The target is a bacterial CENP-V/GFA domain-containing protein.

Target sequence: MVTGRCQCGAIHYAAEGEPVYSALCHCSDCRMSAGAPMVGWALFAHDKVTIEGDPVTYQSSDNATRHFCGTCGTGLFYTNPTVFPGMIDIQSATLDDQSAFPPAVHVQYAEAAPWMAAAHDLPRFDRYPSD

Starting minibinder sequence: QSVKERLLELLKSGDFVALKELVKDNPEAAKELLKELLDEEVSEVLLMRIIIVYIMVRGLGEEIYEELKEFFRKHREKFREVFGHHHHFHHHQ

Predicted complex (target, then binder):
Amino acid sequence: MVTGRCQCGAIHYAAEGEPVYSALCHCSDCRMSAGAPMVGWALFAHDKVTIEGDPVTYQSSDNATRHFCGTCGTGLFYTNPTVFPGMIDIQSATLDDQSAFPPAVHVQYAEAAPWMAAAHDLPRFDRYPSD
Amino acid sequence: QSVKERLLELLKSGDFVALKELVKDNPEAAKELLKELLDEEVSEVLLMRIIIVYIMVRGLGEEIYEELKEFFRKHREKFREVFGHHHHFHHHQ
């Protein structure tokens, strides 16, 4: 069992078992929704996820709904009962244990920021540069 | 009921928990189903669900992955028609 939450803690959840998949999405819709260069997703059976608090919803298409915290803005879930009935997609960056479900694949990489392919070549600091 | 028929039934109903287990245990039946679907007209919903199967099978082997790539190549225009200026499905892949 794993847990997660929005930044402010007004919404938190527990997920039982393993996700059907864990992936990184680079599509422009996900990037705009989260304000991030990519979004991690872990897909669970909805009845294995217990949610406390009341997410605000945004209907991003005819059949798709994004769920987020109305207080702090953290994106949390995606649902599409037409495509995957009874399932809930969790934004994996909101999991308390970031080692739980490492992503297995990048998807929609054709829409990734043009610098994404070389991002691993940038200088890295464990924190900020220090003397 | 054959494994392939069961896979198609699960795909048509969107039972991805059961579908994941059956595909994991029966990769050859999954490959045969995808080969048969290559020449079929598939609905928007079925196309989206096949993309989810693609994500699921990343750990099963290159052979299933190659059939899925060919499936999406052959259905590219319908994929664009379904997901043209709509970006919402991309996070499921």

The structures and binding effects described here all come from computation, and none has been measured.

The first round applies F16Y/K20V/H90Y/H91Q to the starting design, and predicted affinity is far lower. In the binder's second helix, Phe16 originally rests against target Val20 and Phe84, while Lys20 hydrogen-bonds to the backbone of target Pro19 and Val20. Tyrosine brings a hydroxyl to a nonpolar patch, and a valine side chain cannot donate hydrogen bonds. Either could explain why the model finds no dependable placement for this variant. The two replaced histidines, in the binder's tail, had no lasting contacts.

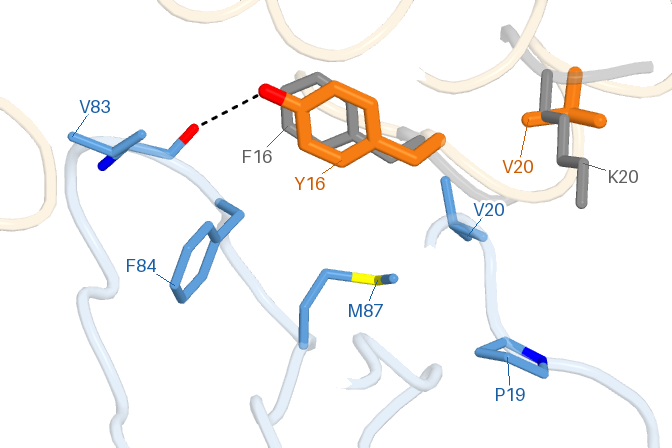
F16Y and K20V near target Pro19, Val20 and Phe84, with old side chains in gray, new ones in orange and target residues in blue. These views use one predicted model apiece and draw its polar contacts as dashes; a bond that most other predictions lack is treated as absent in the text.

With G14S/V17A/K20R/R58Q, the binder is much less likely to bind, by the model. Binder Val17 had leaned on target Ala45 and Met87, and alanine offers less surface to bury. Arginine keeps the charge of binder Lys20 but alters its reach and bonding geometry. The two loop changes affect a glancing contact with target Pro85 and a firmer one with Val105. The complex is too uncertain to single out a cause.

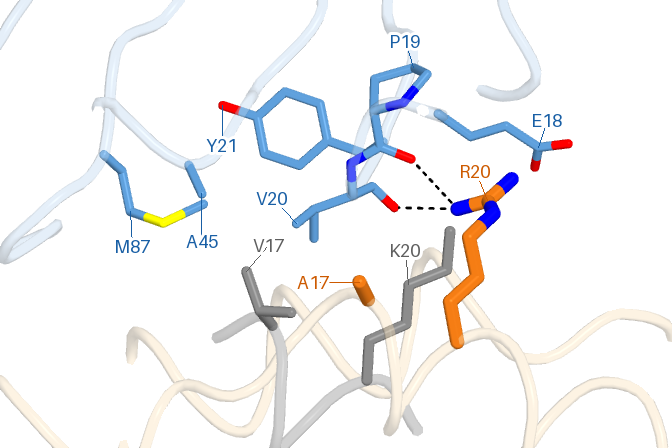
K20R and V17A near target Pro19, Val20, Ala45 and Met87.

R49F alone makes predicted affinity far lower. Arg49, in the binder's fourth helix, hydrogen-bonds to the backbone of target Thr82 and Val83. Phenylalanine has no donor for these loop carbonyls, and the variant no longer docks convincingly, which suggests that the arginine is an anchor.

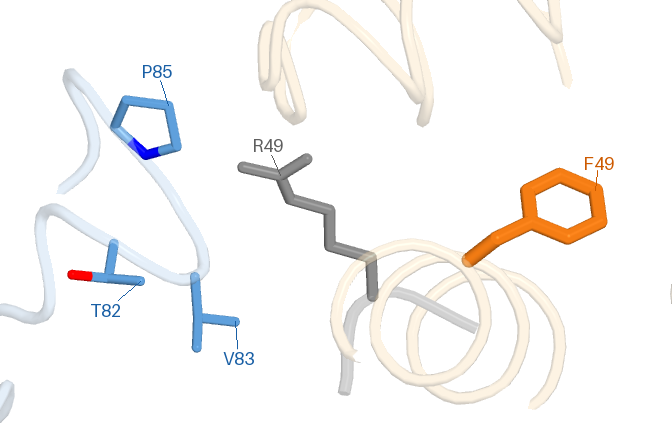
R49F laid onto the earlier pose, beside target Thr82, Val83 and Pro85.

Predicted affinity is also far lower for F16Y/M56L/R58N/Q93R, whose placement is unresolved. Besides repeating the tyrosine, this round puts a branched leucine where the binder's flexible Met56 met target Val20, and shortens the side chain that reached target Val105. Binder Gln93 had no regular partner. Both variants carrying Tyr16 fare badly, but neither isolates it.

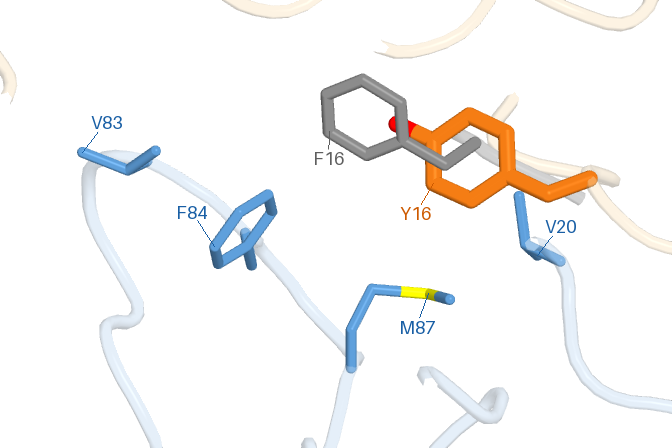
F16Y among target Val20, Val83, Phe84 and Met87.

The next round, F16M/M48L/R49A/I55L, leaves the design far less likely to bind, by the model. Three changes reshape nonpolar contacts: binder Phe16 with target Val20 and Phe84, Met48 with target Val83, and Ile55 with target Tyr21 and Val107. The fourth removes the hydrogen-bonding group of Arg49. No reliable complex emerges, and in light of R49F, losing the arginine might be enough.

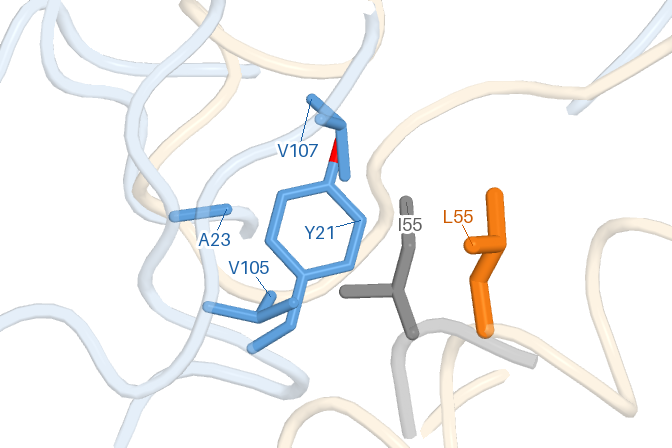
I55L laid onto the earlier pose, near target Tyr21, Val105 and Val107.

H92M leaves predicted affinity about the same. Binder His92 had no persistent partner, whereas Met92 touches target Val83 and makes a backbone hydrogen bond to target Ser61. Nearby, binder His88 gains target Cys27 but loses its bond to Tyr78, and binder His90 meets target Cys25 and Trp41. The tail seems to rearrange without net benefit, and the starting design remains the running best.

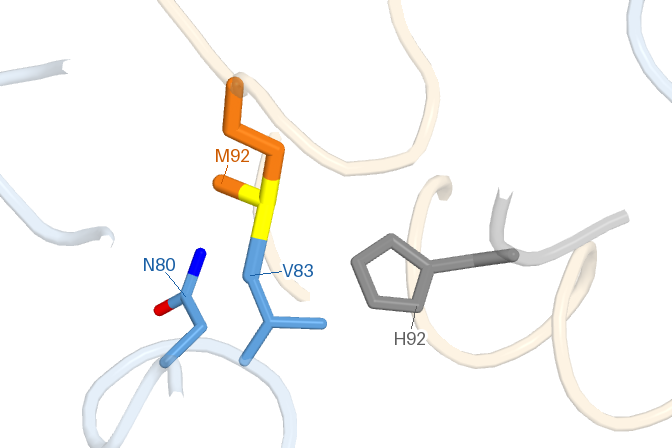
H92M near target Asn80 and Val83, with the old binder laid onto the new pose.

For F16H/R58Y/H90S/H91S, the model gives a much lower likelihood of binding. Histidine places a polar ring where binder Phe16 met hydrophobic side chains, and tyrosine puts a rigid one where binder Arg58 lay against target Val105. Lacking a trustworthy structure, these are only suspects, though likelier ones than the serines, which replace unengaged tail residues.

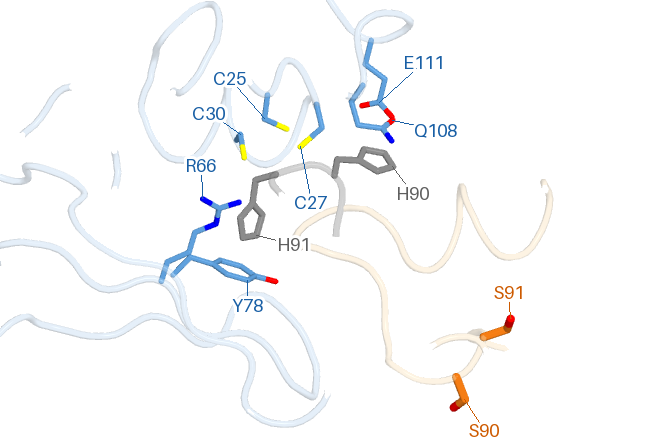
H90S and H91S laid onto the earlier pose, near target Cys25, Cys27, Cys30 and Tyr78.

The single change G14L sends predicted affinity far lower. Gly14 lies in the loop before the binder's second helix and only grazes target Pro85, yet with leucine the model cannot settle on a complex. The larger side chain may crowd the proline, or the turn may need a backbone shape that glycine adopts most easily.

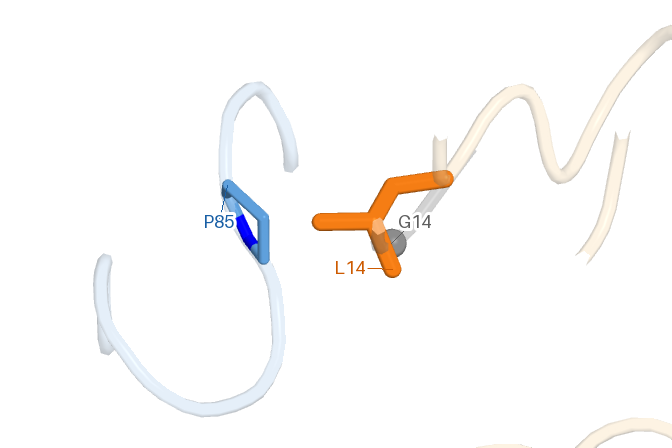
G14L beside target Pro85.

K20Y/R49H/M56R/Q93S is far less likely to bind, by the model. It replaces binder Lys20 and Arg49, both long donors to the target backbone, with rings of different reach. It also introduces a charge where binder Met56 covered target Val20, and alters the unengaged last residue. Any of the first three could account for the lack of a well-defined complex.

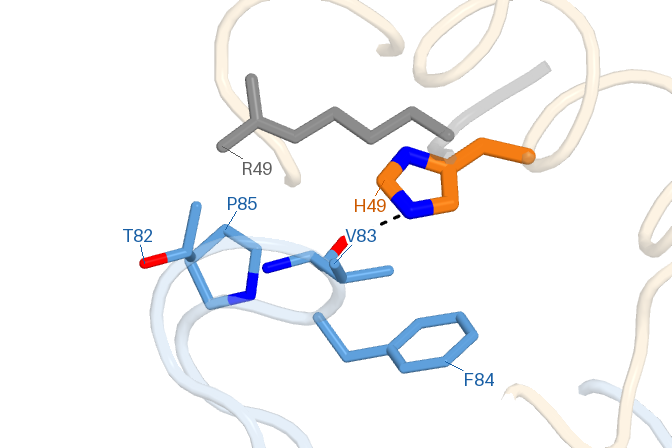
R49H beside target Thr82, Val83, Phe84 and Pro85.

With G61S, predicted affinity is higher. Neither glycine nor serine at this binder loop position keeps contact with the target. Elsewhere, binder Arg58 gains a contact with target Ala104, while binder Lys20 loses its hydrogen bond to target Val20. Serine may steady the loop that carries Arg58, although the contacts do not establish this. The variant becomes the running best.

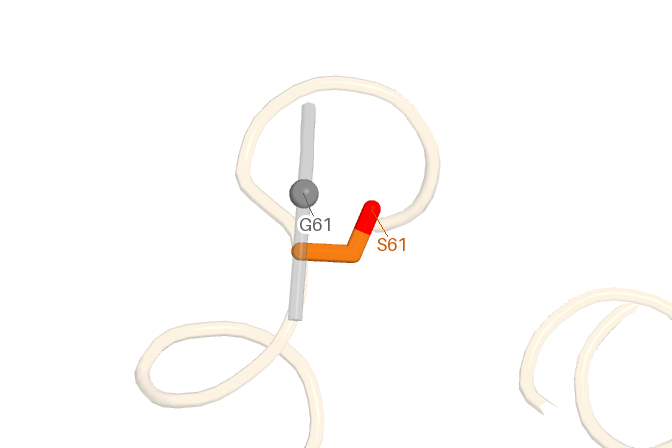
The G61S site, with the old binder laid onto the new pose.

Adding V23A makes predicted affinity lower, so Val23 stays. This position in the binder's second helix has no lasting target contact with either side chain, and the interface offers no explanation. The smaller alanine may weaken the binder's internal packing.

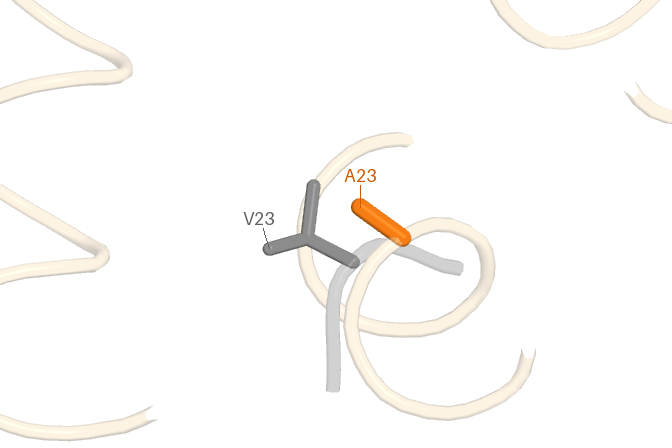
The V23A site in the binder.

S13K/I55M/R58Q/Y65R makes the running best more likely to bind, by the model. Like their predecessors, binder Met55 contacts target Tyr21, Val105 and Val107, Gln58 lies against target Ala104 and Val105, and Lys13 skims target Pro85. Binder Arg65 gives up the tyrosine's faint touch on Val105. The binder shifts, restoring the bond from its Lys20 to target Val20, while its Phe16 leaves target Met87 and its His88 leaves target Cys25 and Cys30.

Flexible methionine may fit the nonpolar strand surface more comfortably, but this round cannot apportion credit. All four changes are carried forward. R58Q also appeared in the second round, so it need not have caused that loss.

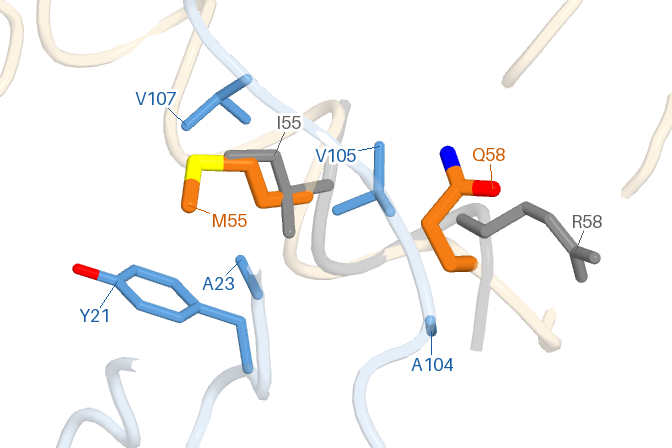
I55M and R58Q near target Tyr21, Ala104, Val105 and Val107.

Against this new running best, F16N/K20I/I52W/H88F has far lower predicted affinity and no clear docking position. Asparagine removes the binder's ring from target Val20 and Phe84, and isoleucine removes the amine that bonded to the target backbone. Tryptophan may overfill the space that binder Ile52 occupies against target Tyr21 and Phe84. Binder His88 had merely brushed target Asp29.

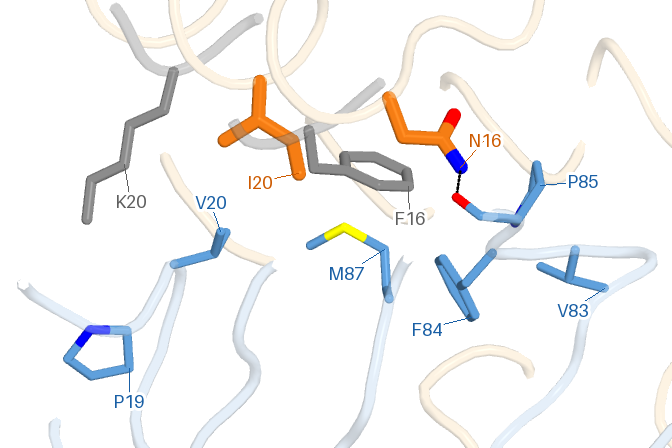
F16N and K20I near target Pro19, Val20, Phe84 and Met87.

Binding is far less likely, by the model, after K20A/R49K/Q58G/F89M. Here the complex can be inspected, and the binder has moved. Its Ala20 still touches target Val20 and its Lys49 still touches target Val83, but both positions lose their hydrogen bonds to the target backbone. Binder Gly58 scarcely reaches target Ala104 and Val105, binder Phe16 trades target Val20 for Met87, and position 89 stays unengaged. Lysine retains the charge of Arg49 without its bonds, suggesting that arginine's length and forked group of donors matter.

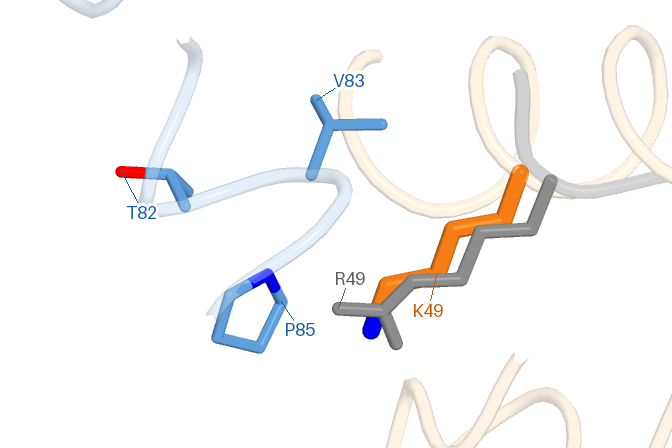
R49K beside target Thr82, Val83 and Pro85.

K74E gives lower predicted affinity and is not kept. The position, in the binder's fifth helix, has no sustained target contact before or after. Even so, the binder shifts, and its Lys20 loses the bond to target Val20, while its Phe16 gains target Met87 and its His88 gains target Cys30 and Tyr78. Reversing the charge may act indirectly, as the target is acidic overall.

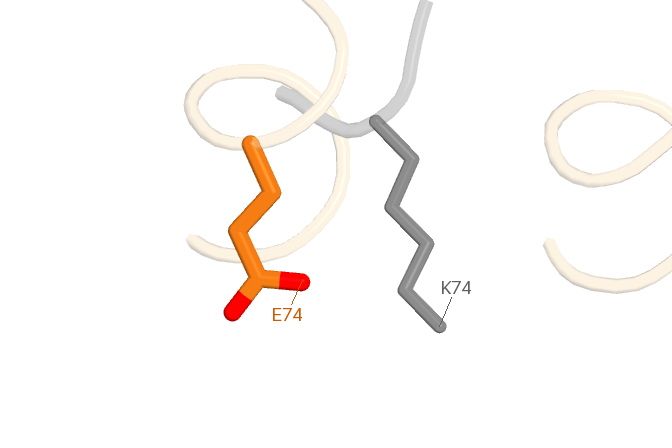
The K74E site in the binder.

M55I restores the original residue, and predicted affinity is lower. Binder Ile55 keeps target Tyr21 and Val107 but loses Val105. New contacts from binder Phe16, His87 and His88 to target Met87, Gln108 and Cys25, respectively, do not compensate. This isolates a benefit of methionine, which is retained. Its longer, unbranched chain may span the patch better, though isoleucine did reach Val105 in an earlier design.

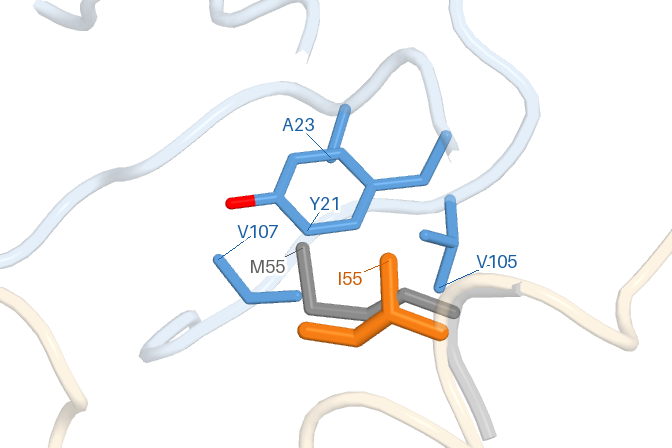
M55I against target Tyr21, Ala23, Val105 and Val107.

Predicted affinity is essentially unchanged by I52V. Binder Val52, one carbon smaller, keeps target Tyr21 but no longer reaches Phe84. That contact appears dispensable, perhaps because binder Phe16 also covers Phe84. The running best keeps isoleucine.

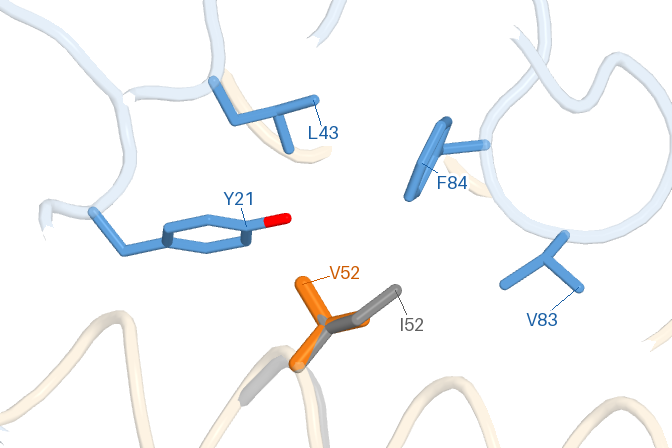
I52V near target Tyr21, Leu43, Val83 and Phe84.

With H87Y, the design is about as likely to bind as before, by the model. The tail residue exchanges a fleeting contact with target Glu111 for an equally light one with target Asp29. Neither ring seems to contribute much, and the change is not adopted.

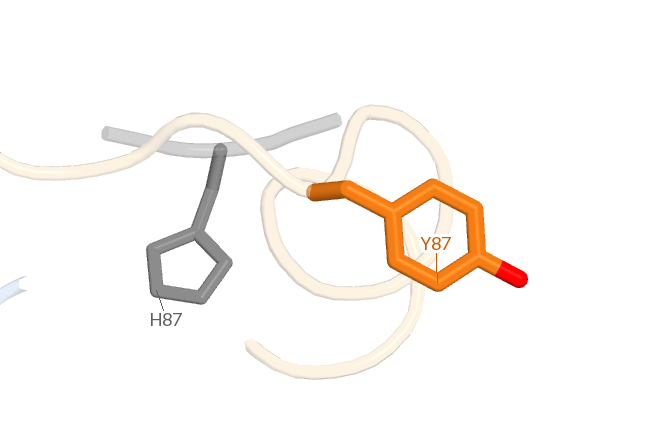
The H87Y site, with the old binder laid onto the new pose.

The best design overall carries S13K/I55M/R58Q/G61S/Y65R. Its predicted affinity is far higher than that of the starting design, and its interface is modelled with confidence.

Final sequence: QSVKERLLELLKKGDFVALKELVKDNPEAAKELLKELLDEEVSEVLLMRIIIVYMMVQGLSEEIREELKEFFRKHREKFREVFGHHHHFHHHQ

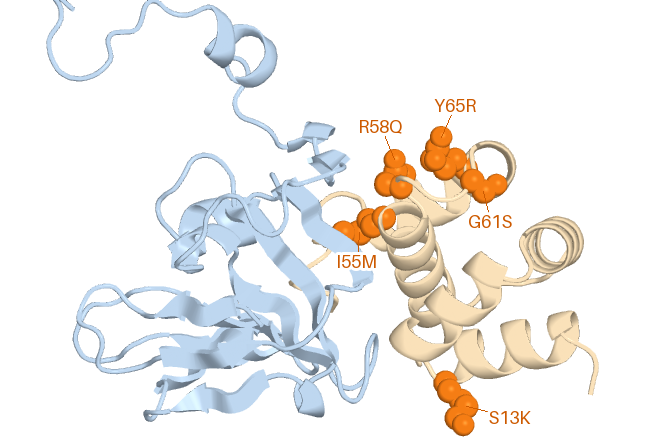
The final complex, with the target in pale blue, the binder in pale orange and the side chains that differ from the start as orange spheres.

For this target, the predictions favor a hydrophobic binding face accompanied by long hydrogen-bond donors. Binder Arg49 engages the backbone of target Thr82 and Val83, and binder Lys20 that of target Pro19 and Val20. On the nonpolar face, binder Phe16 covers target Val20 and Phe84, supported by Val17 at target Met87, Met48 at target Val83 and Met56 at target Val20. Binder position 52 accepts isoleucine or valine against target Tyr21. Methionine is preferred over isoleucine at position 55, facing target Tyr21, Val105 and Val107, and binder Gln58 extends the interface over target Ala104 and Val105.

The predictions argue against phenylalanine at binder position 49, a bulky residue at Gly14, alanine at Val23 and glutamate at Lys74, and they favor serine over glycine at position 61. Replacing binder Phe16 or Lys20 also looks risky, although both were only changed alongside other residues. Extra contacts from the histidine-rich tail bring no clear predicted gain.